# Reshaping a minibinder against a YCII-related domain

The target was a YCII-related domain-containing protein from Actinomycetota.

Target sequence: MYAVILDYIRPLDEIDAALADHVTWLDAQYAAGTFLASGRREPRVGGMIIAADVSRDVLDAALAGDPFAVRSLATHTVYEFHPSKWADGVDERLRERMS

Starting binder: MSKAEKIFEEIDEEFDKLEETVKDEKGKKIVRKLRRRFERYKDWYLKNPDDPYAQRIVEYIIEIFRILILEIKRKMEKQ

Here is the predicted structure of the unmutated complex.
Amino acid sequence: MYAVILDYIRPLDEIDAALADHVTWLDAQYAAGTFLASGRREPRVGGMIIAADVSRDVLDAALAGDPFAVRSLATHTVYEFHPSKWADGVDERLRERMS
Amino acid sequence: MSKAEKIFEEIDEEFDKLEETVKDEKGKKIVRKLRRRFERYKDWYLKNPDDPYAQRIVEYIIEIFRILILEIKRKMEKQ
């Protein structure tokens, strides 16, 4: 399972100009099942993506299409972790995806 | 037929071949699960006909499925 930290390296007006394409890319990846969750970081300095049920090669291929990376607007930092503990009430199907 | 639809047919043929090749039930479940992901992506694509960036990223998404199919084939070779 992966956590991807996005860090903006350009001004927010350039980020905002590419945001619609970034969201289209995210929606395509959700449809393809690559990503579990994503969101904007607080304060607004980047984002985070959670990827499950994918290899690192697949994750790298997915991240290569991010317009924030293609246009040199943000960097991706990849952390791998192996979930071993779950809160009560976490759905079994979701746990299988994260395992 | 659009360029994307031709590519989708090529990937569907790869899944057909893979389903014919896989003998064990664990492998069949893995292939069916991946094929359902591809079906969901195709459905999403067809519902977004006016998004020009959706059209531009088709090759990126298809490369993901090519890698996933190759990974399944490699696991089968190691068994």
């Amino acid at each position: 399972m992966y956590a991807v930290i996005l860090d903006y390296i350009r001004p927010l007006d350039e980020i905002d100009a590419a945001l619609a394409d970034h969201v289209t890319w995210l929606d395509a990846q959700y449809a393809a099942g690559t990503f579990l969750a994503s969101g904007r970081r607080e304060p607004r300095v980047g984002g985070m993506i959670i990827a499950a049920d994918v290899s690192r090669d697949v994750l790298d291929a997915a991240l290569a299409g991010d317009p924030f990376a293609v246009r040199s607007l943000a960097t991706h930092t990849v952390y791998e972790f192996h979930p071993s503990k779950w809160a009560d009430g976490v759905d079994e199907r979701l746990r299988e995806r994260m395992s | 037929m659009s360029k994307a639809e031709k590519i989708f047919e090529e990937i569907d043929e790869e899944f057909d071949k893979l389903e014919e090749t896989v003998k064990d039930e664990k492998g069949k479940k893995i292939v069916r699960k991946l094929r359902r992901r591809f079906e969901r992506y195709k459905d999403w694509y067809l519902k977004n006909p006016d998004d020009p960036y959706a059209q531009r990223i088709v090759e990126y998404i298809i490369e993901i499925f090519r890698i996933l199919i190759l990974e399944i084939k490699r696991k089968m070779e190691k068994q």

All structures and effects described here were predicted by computation, and none was measured in the laboratory.

## The faces of helices 2 and 3

The first variant combined W44→E in binder helix 2 with E71→M in helix 3. W44 had lain across target T24, D27, A28 and A31, while E71 had hydrogen-bonded to target S55, near the like charge of target D57. The predicted effect was strongly negative, and no reliable binding arrangement emerged. Replacing a broad ring with a carboxylate near target D27 was a plausible cause, although the changes were not separated.

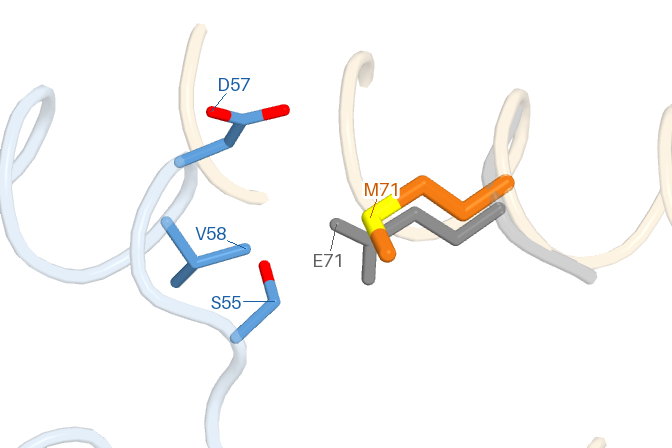
E71→M, overlaid on the earlier pose beside target S55, D57 and V58, with the old side chain gray, the new one orange and target residues blue. In every panel, a dashed line is a polar contact in that particular model; the text follows the consensus of the predictions, so the two can differ.

The starting design next received R37→N and L68→Q. R37, in helix 2, had touched target G33 and hydrogen-bonded to the backbone of target A32; L68, in helix 3, had rested on target V58. By the model, this variant was more likely to bind, and it became the incumbent, the best design so far. N37 lay against target A32, and Q68 kept the V58 contact. Binder R40 gained a hydrogen bond to the target A31 backbone, and binder Y60 one to target W25. The shorter residue at 37 may have let the helix settle differently, but either change could have been responsible.

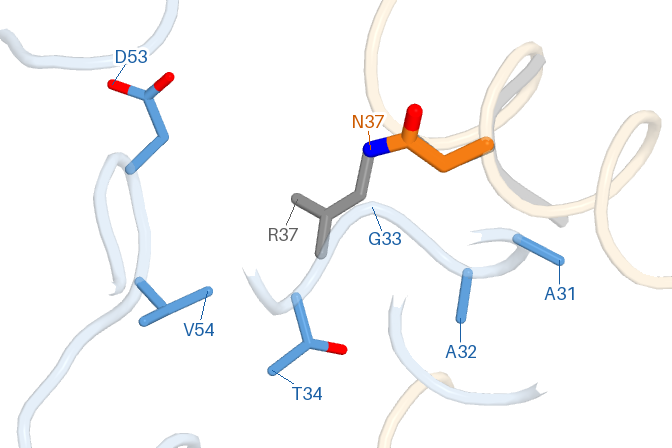
R37→N among target A31, A32, G33, T34, D53 and V54.

## Helix 3 and its neighbors around target A32 and V58

F65→E and I67→T altered a ring that touched target A32 and a side chain that only grazed target V58 and A61. The variant was far less likely to bind, by the model, which could not place it with confidence. Both changes reduced the hydrophobicity of helix 3, and a charge beside an alanine methyl group was probably costly.

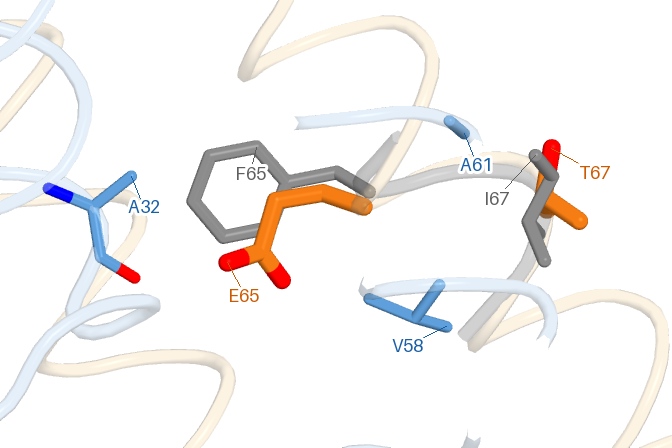
I67→T and F65→E, overlaid on the earlier pose near target A32, V58 and A61.

In the pair I61→Y and Q68→Y, the old residues had contacted target A28 and V58, respectively. The predicted effect was large and negative, with no dependable pose. Two bulky rings may have prevented the helix from approaching the target closely.

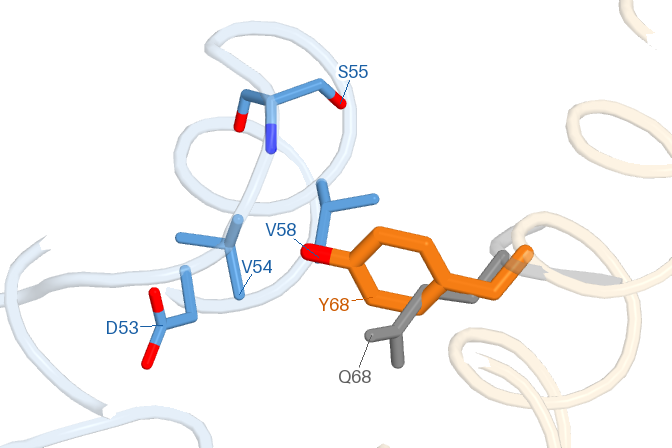
Q68→Y, overlaid on the earlier pose near target D53, V54, S55 and V58.

Y60→K was then paired with Q68→L, at the contact with target V58. Y60 had touched target W25, A62 and G65 and hydrogen-bonded to W25, Q29 and the A62 backbone. Binding became much less likely in the model, and no clear complex formed. Since leucine at 68 had been tolerated in the starting design, suspicion fell on the loss of tyrosine, which offered both a flat surface and a hydroxyl group.

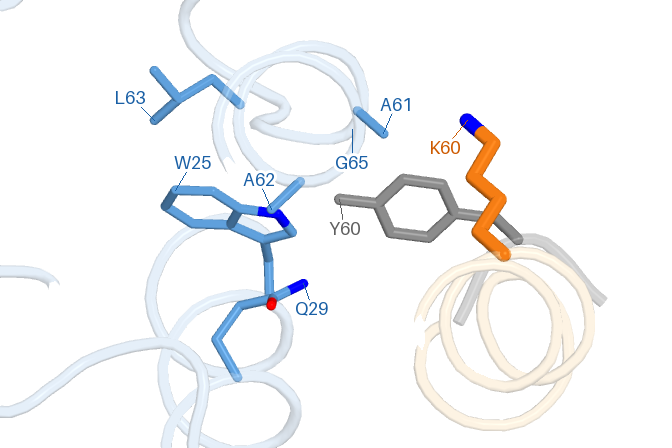
Y60→K among target W25, Q29, A61, A62, L63 and G65.

F65→M and Q68→I changed the residues facing target A32 and V58. The predicted effect was again strongly negative, and the binder's position was uncertain. Both replacements were nonpolar, so hydrophobicity alone seemed insufficient; side-chain shape may also have mattered.

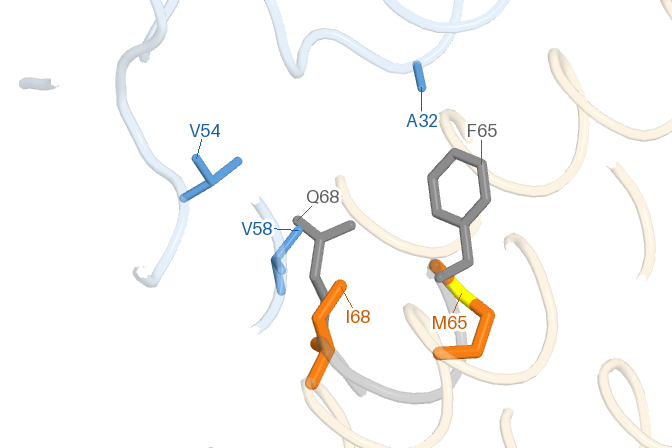
Q68→I and F65→M near target A32, V54 and V58.

Another variant joined R40→K in helix 2 to F65→P. R40 had touched target A31 and bonded to its backbone, near the like charge of target R97, while F65 had covered target A32. The model found it far less likely to bind and gave no trustworthy pose. Proline lacks the amide hydrogen that a helix needs and probably distorted helix 3, obscuring any effect of the lysine.

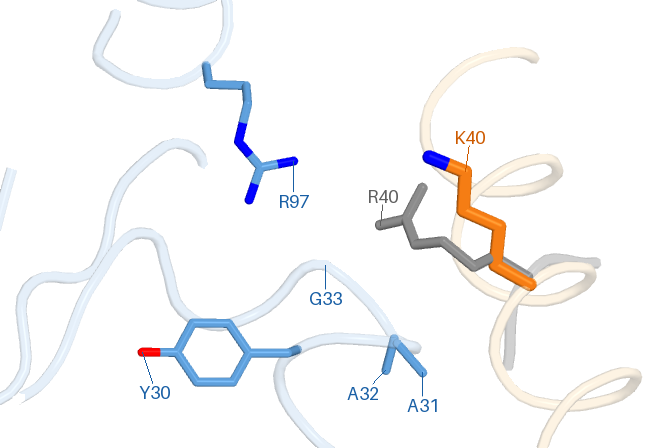
R40→K, overlaid on the earlier pose near target Y30, A31, A32, G33 and R97.

F65→Y and Q68→E made chemically modest changes at the contacts with target A32 and V58. A large negative effect was predicted, without a settled complex. The added hydroxyl may have lacked room, or the new charge may have been unwelcome near target D53 and D57.

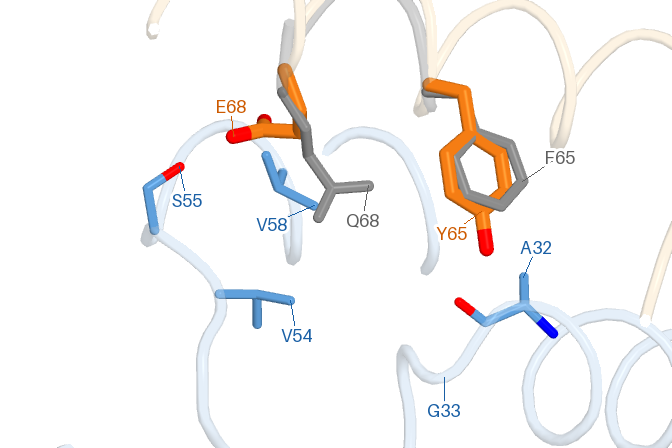
Q68→E and F65→Y, overlaid on the earlier pose near target A32, G33, V54, S55 and V58.

R40→Y and I64→L replaced the hydrogen-bond donor to the target A31 backbone and a helix 3 residue seated on target A61 and A62. This variant was much less likely to bind, by the model, and had no reliable pose. Tyrosine may have been unable to reproduce arginine's bond, and leucine's different branching may have fitted the alanines poorly.

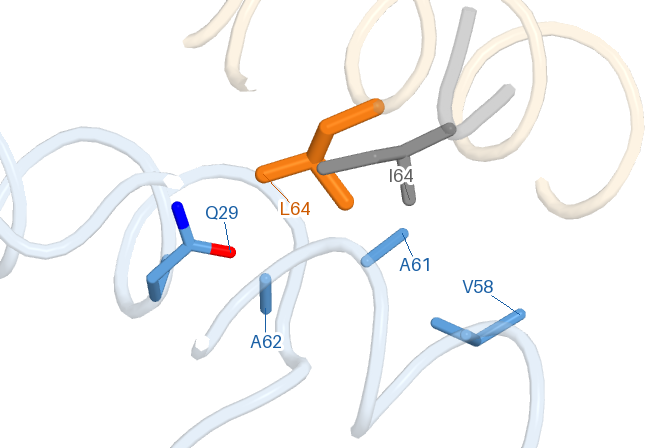
I64→L near target Q29, V58, A61 and A62.

## Between target D21, R71 and the alanine patch

Y53→E and L70→K both lay in helix 3. Y53 had contacted target D21, T24 and P67, whereas L70 had no persistent partner. The predicted effect was positive, and the variant became the incumbent. E53 still touched target D21 and T24 and formed a salt bridge with target R71, while K70 made no lasting contact. Binder R56 gained a hydrogen bond to the target G65 backbone and binder I57 reached target W25, although binder Y60 lost its bond to W25. The salt bridge plausibly outweighed repulsion from target D21, but the lysine may also have contributed.

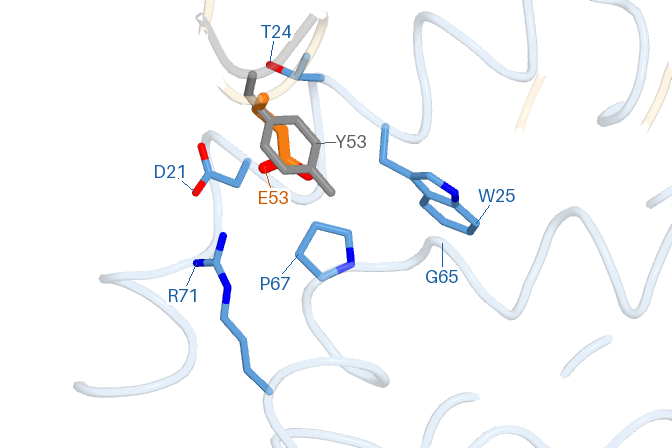
Y53→E among target D21, T24, W25, G65, P67 and R71.

The new incumbent received R56→K and I61→Q. R56 had bonded to the target G65 backbone, and I61 had rested on target A28 and Q29. By the model, binding was far less likely. K56 lost the backbone bond and sat near the positive target R71. Q61 hydrogen-bonded to target Q29 and touched A32, but binder I64 and I67 lost contact with target V58. The new hydrogen bond apparently did not compensate for poorer packing along the helix.

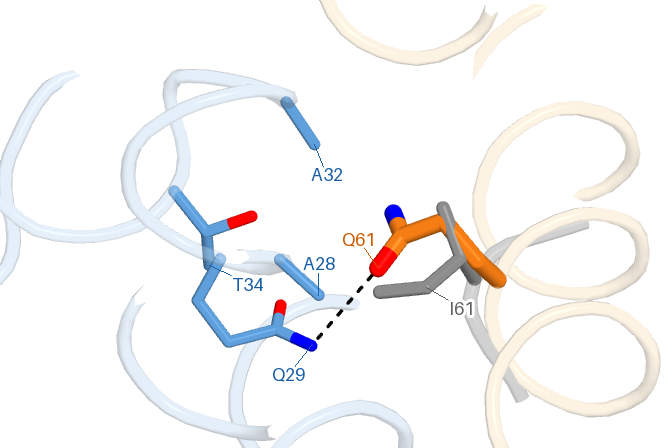
I61→Q near target A28, Q29, A32 and T34.

N37→V and Q68→L changed residues lying against target A32 and V58. The predicted effect was sharply negative, and the model could not position the binder reliably. Leucine had worked in the starting design's pose, which cast suspicion on valine, a branched residue that suits helices poorly. The contacts offered no firm explanation.

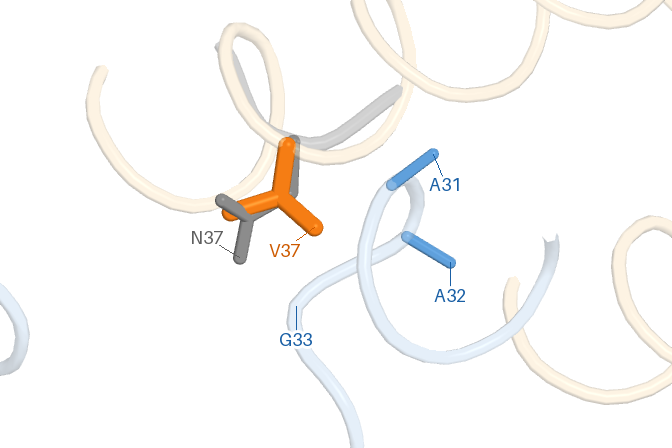
N37→V, overlaid on the earlier pose near target A31, A32 and G33.

I57→A and E71→A shortened side chains toward opposite ends of helix 3. I57 had touched target W25 and A28, and E71 had hydrogen-bonded to target S55. The variant was much less likely to bind in the model. Neither alanine kept a stable contact, presumably because a methyl group could not reach as far.

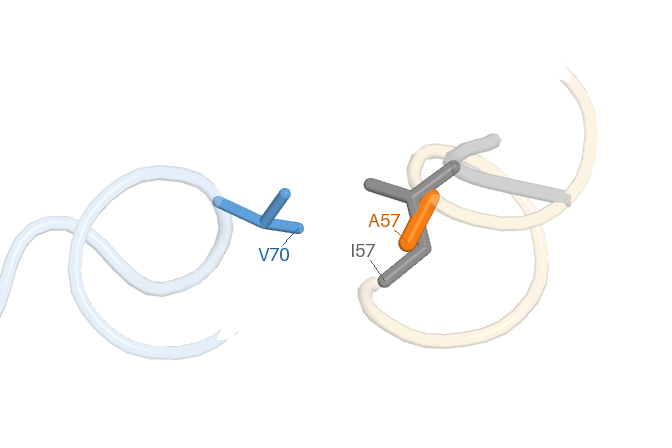
I57→A, with the old binder overlaid on the new pose and target V70 drawn.

R36→Q changed a helix 2 residue with no regular partner, and the accompanying I64→Y changed one nestled against target V58, A61 and A62. A strongly negative effect was predicted. Q36 remained out of contact, while Y64 touched target A32, T34, V54 and V58 and bonded to the A32 backbone. The ring had left target A61 and A62, suggesting that a compact fit there was worth more than a longer reach.

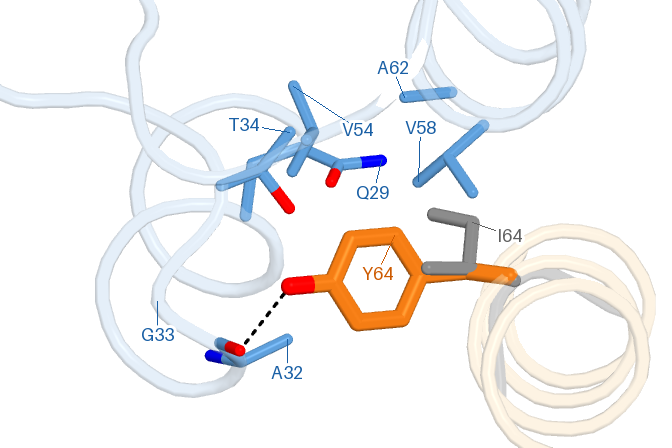
I64→Y among target Q29, A32, G33, T34, V54, V58 and A62.

## The rim of the interface and the connecting loop

K33→R in helix 2 was combined with E53→Q. K33 had formed a salt bridge with target D53, touched target R97 and bonded to its backbone; binder E53 had paired with target R71. The variant was less likely to bind, by the model. R33 kept the salt bridge but lost the R97 contacts. Q53 still touched target D21 and T24 but could not form a salt bridge, and binder R56 exchanged its target G65 bond for a salt bridge with D21. This was consistent with a useful negative charge at binder position 53, without isolating it.

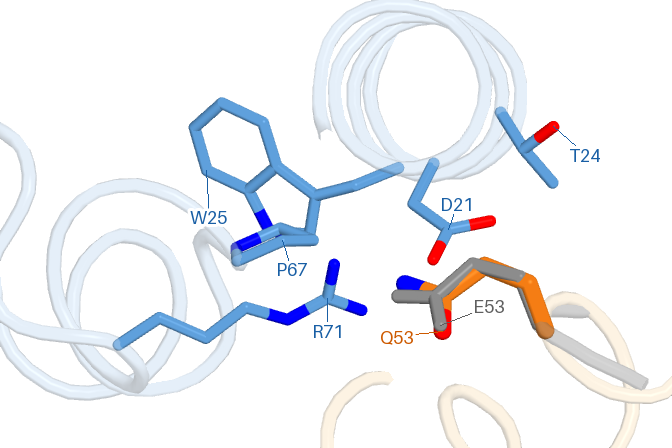
E53→Q near target D21, T24, W25, P67 and R71.

W44→F and E71→Y altered the ring spanning target T24, D27, A28 and A31 and the hydrogen bond to target S55. The predicted effect was large and negative, with no credible pose. Phenylalanine may have covered too little of the target helix, though the loss of E71 was an equally open explanation.

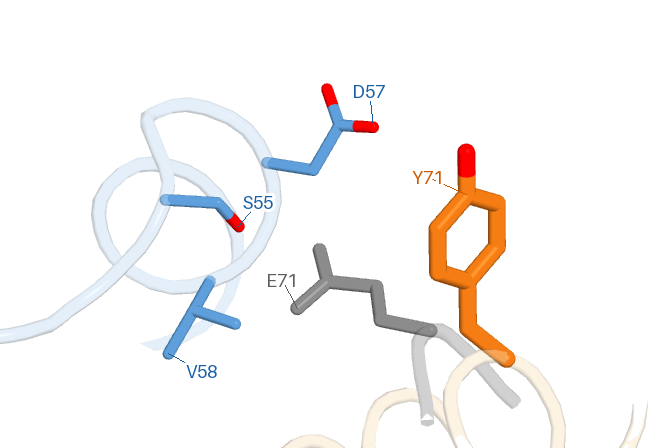
E71→Y, overlaid on the earlier pose near target S55, D57 and V58.

D50→A and D51→N lay in the loop between binder helices 2 and 3. D50 had no consistent contact, and D51 only brushed target T24. The model judged the variant more likely to bind, making it the incumbent. The loop's contacts were essentially unchanged, although binder Y41 regained contact with target A31. Removing negative charge may have eased repulsion from target D21 and D27, but the contacts did not establish this.

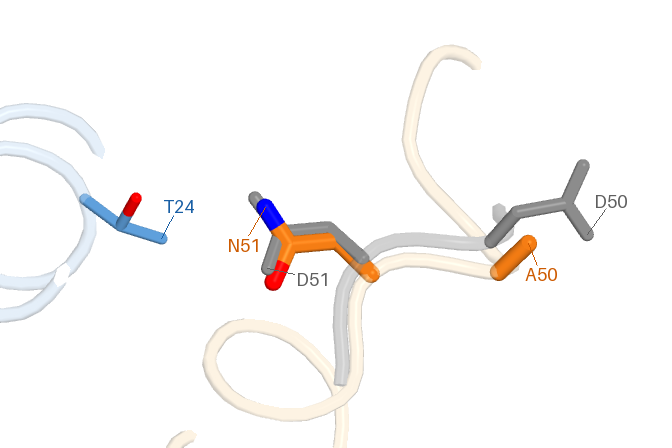
D51→N and D50→A, with target T24 drawn.

K33→R and R56→K were then tried together, replacing a salt-bridge partner of target D53 and the donor to the target G65 backbone. The predicted effect was negative, and the incumbent stayed. R33 kept the salt bridge but touched the like-charged target R97, while K56 again lost the backbone bond and approached target R71. Preserving charge apparently did not preserve the geometry these sites needed.

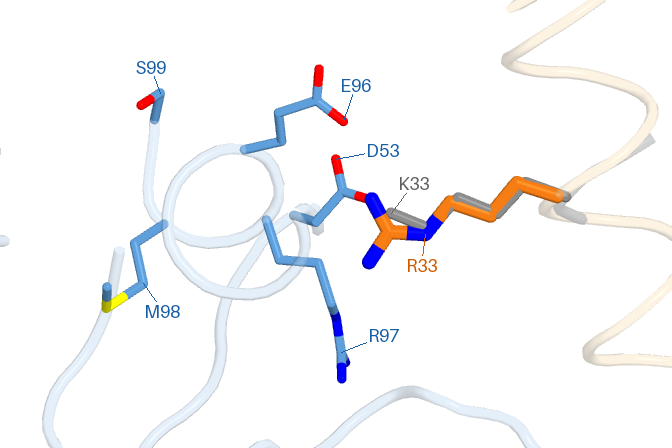
K33→R near target D53, E96, R97, M98 and S99.

## The interface as a whole

The best design carried R37→N, D50→A, D51→N, Y53→E, L68→Q and L70→K. By the model, it was far more likely to bind than the starting design, and its interface was confidently predicted.

Final binder: MSKAEKIFEEIDEEFDKLEETVKDEKGKKIVRKLRRNFERYKDWYLKNPANPEAQRIVEYIIEIFRIQIKEIKRKMEKQ

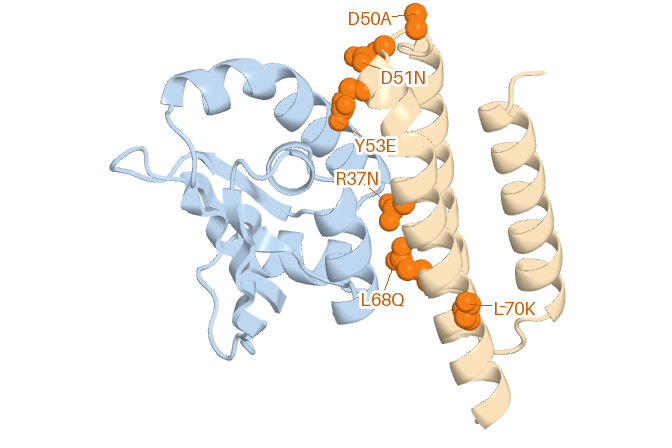
The final complex, with the target pale blue, the binder pale orange and side chains that differ from the start shown as orange spheres.

Because changes came in pairs, preferences at single positions remained inferences. The predictions favored close nonpolar packing on the target's alanine-rich helices: binder rings W44, Y60 and F65 over target A28 and A31, A64 and G65, and A32, respectively, with compact isoleucines at binder 57, 61 and 64. Around this core they favored polar binder residues: K33 for target D53, R40 and R56 for the target A31 and G65 backbones, E53 for target R71, and E71 for target S55. Neutral amides at binder 37 and 68 and less negative charge in the loop also accompanied predicted gains. The predictions argued against charge or extra bulk in the core, proline in helix 3, and the assumption that a similar side chain would do the same job.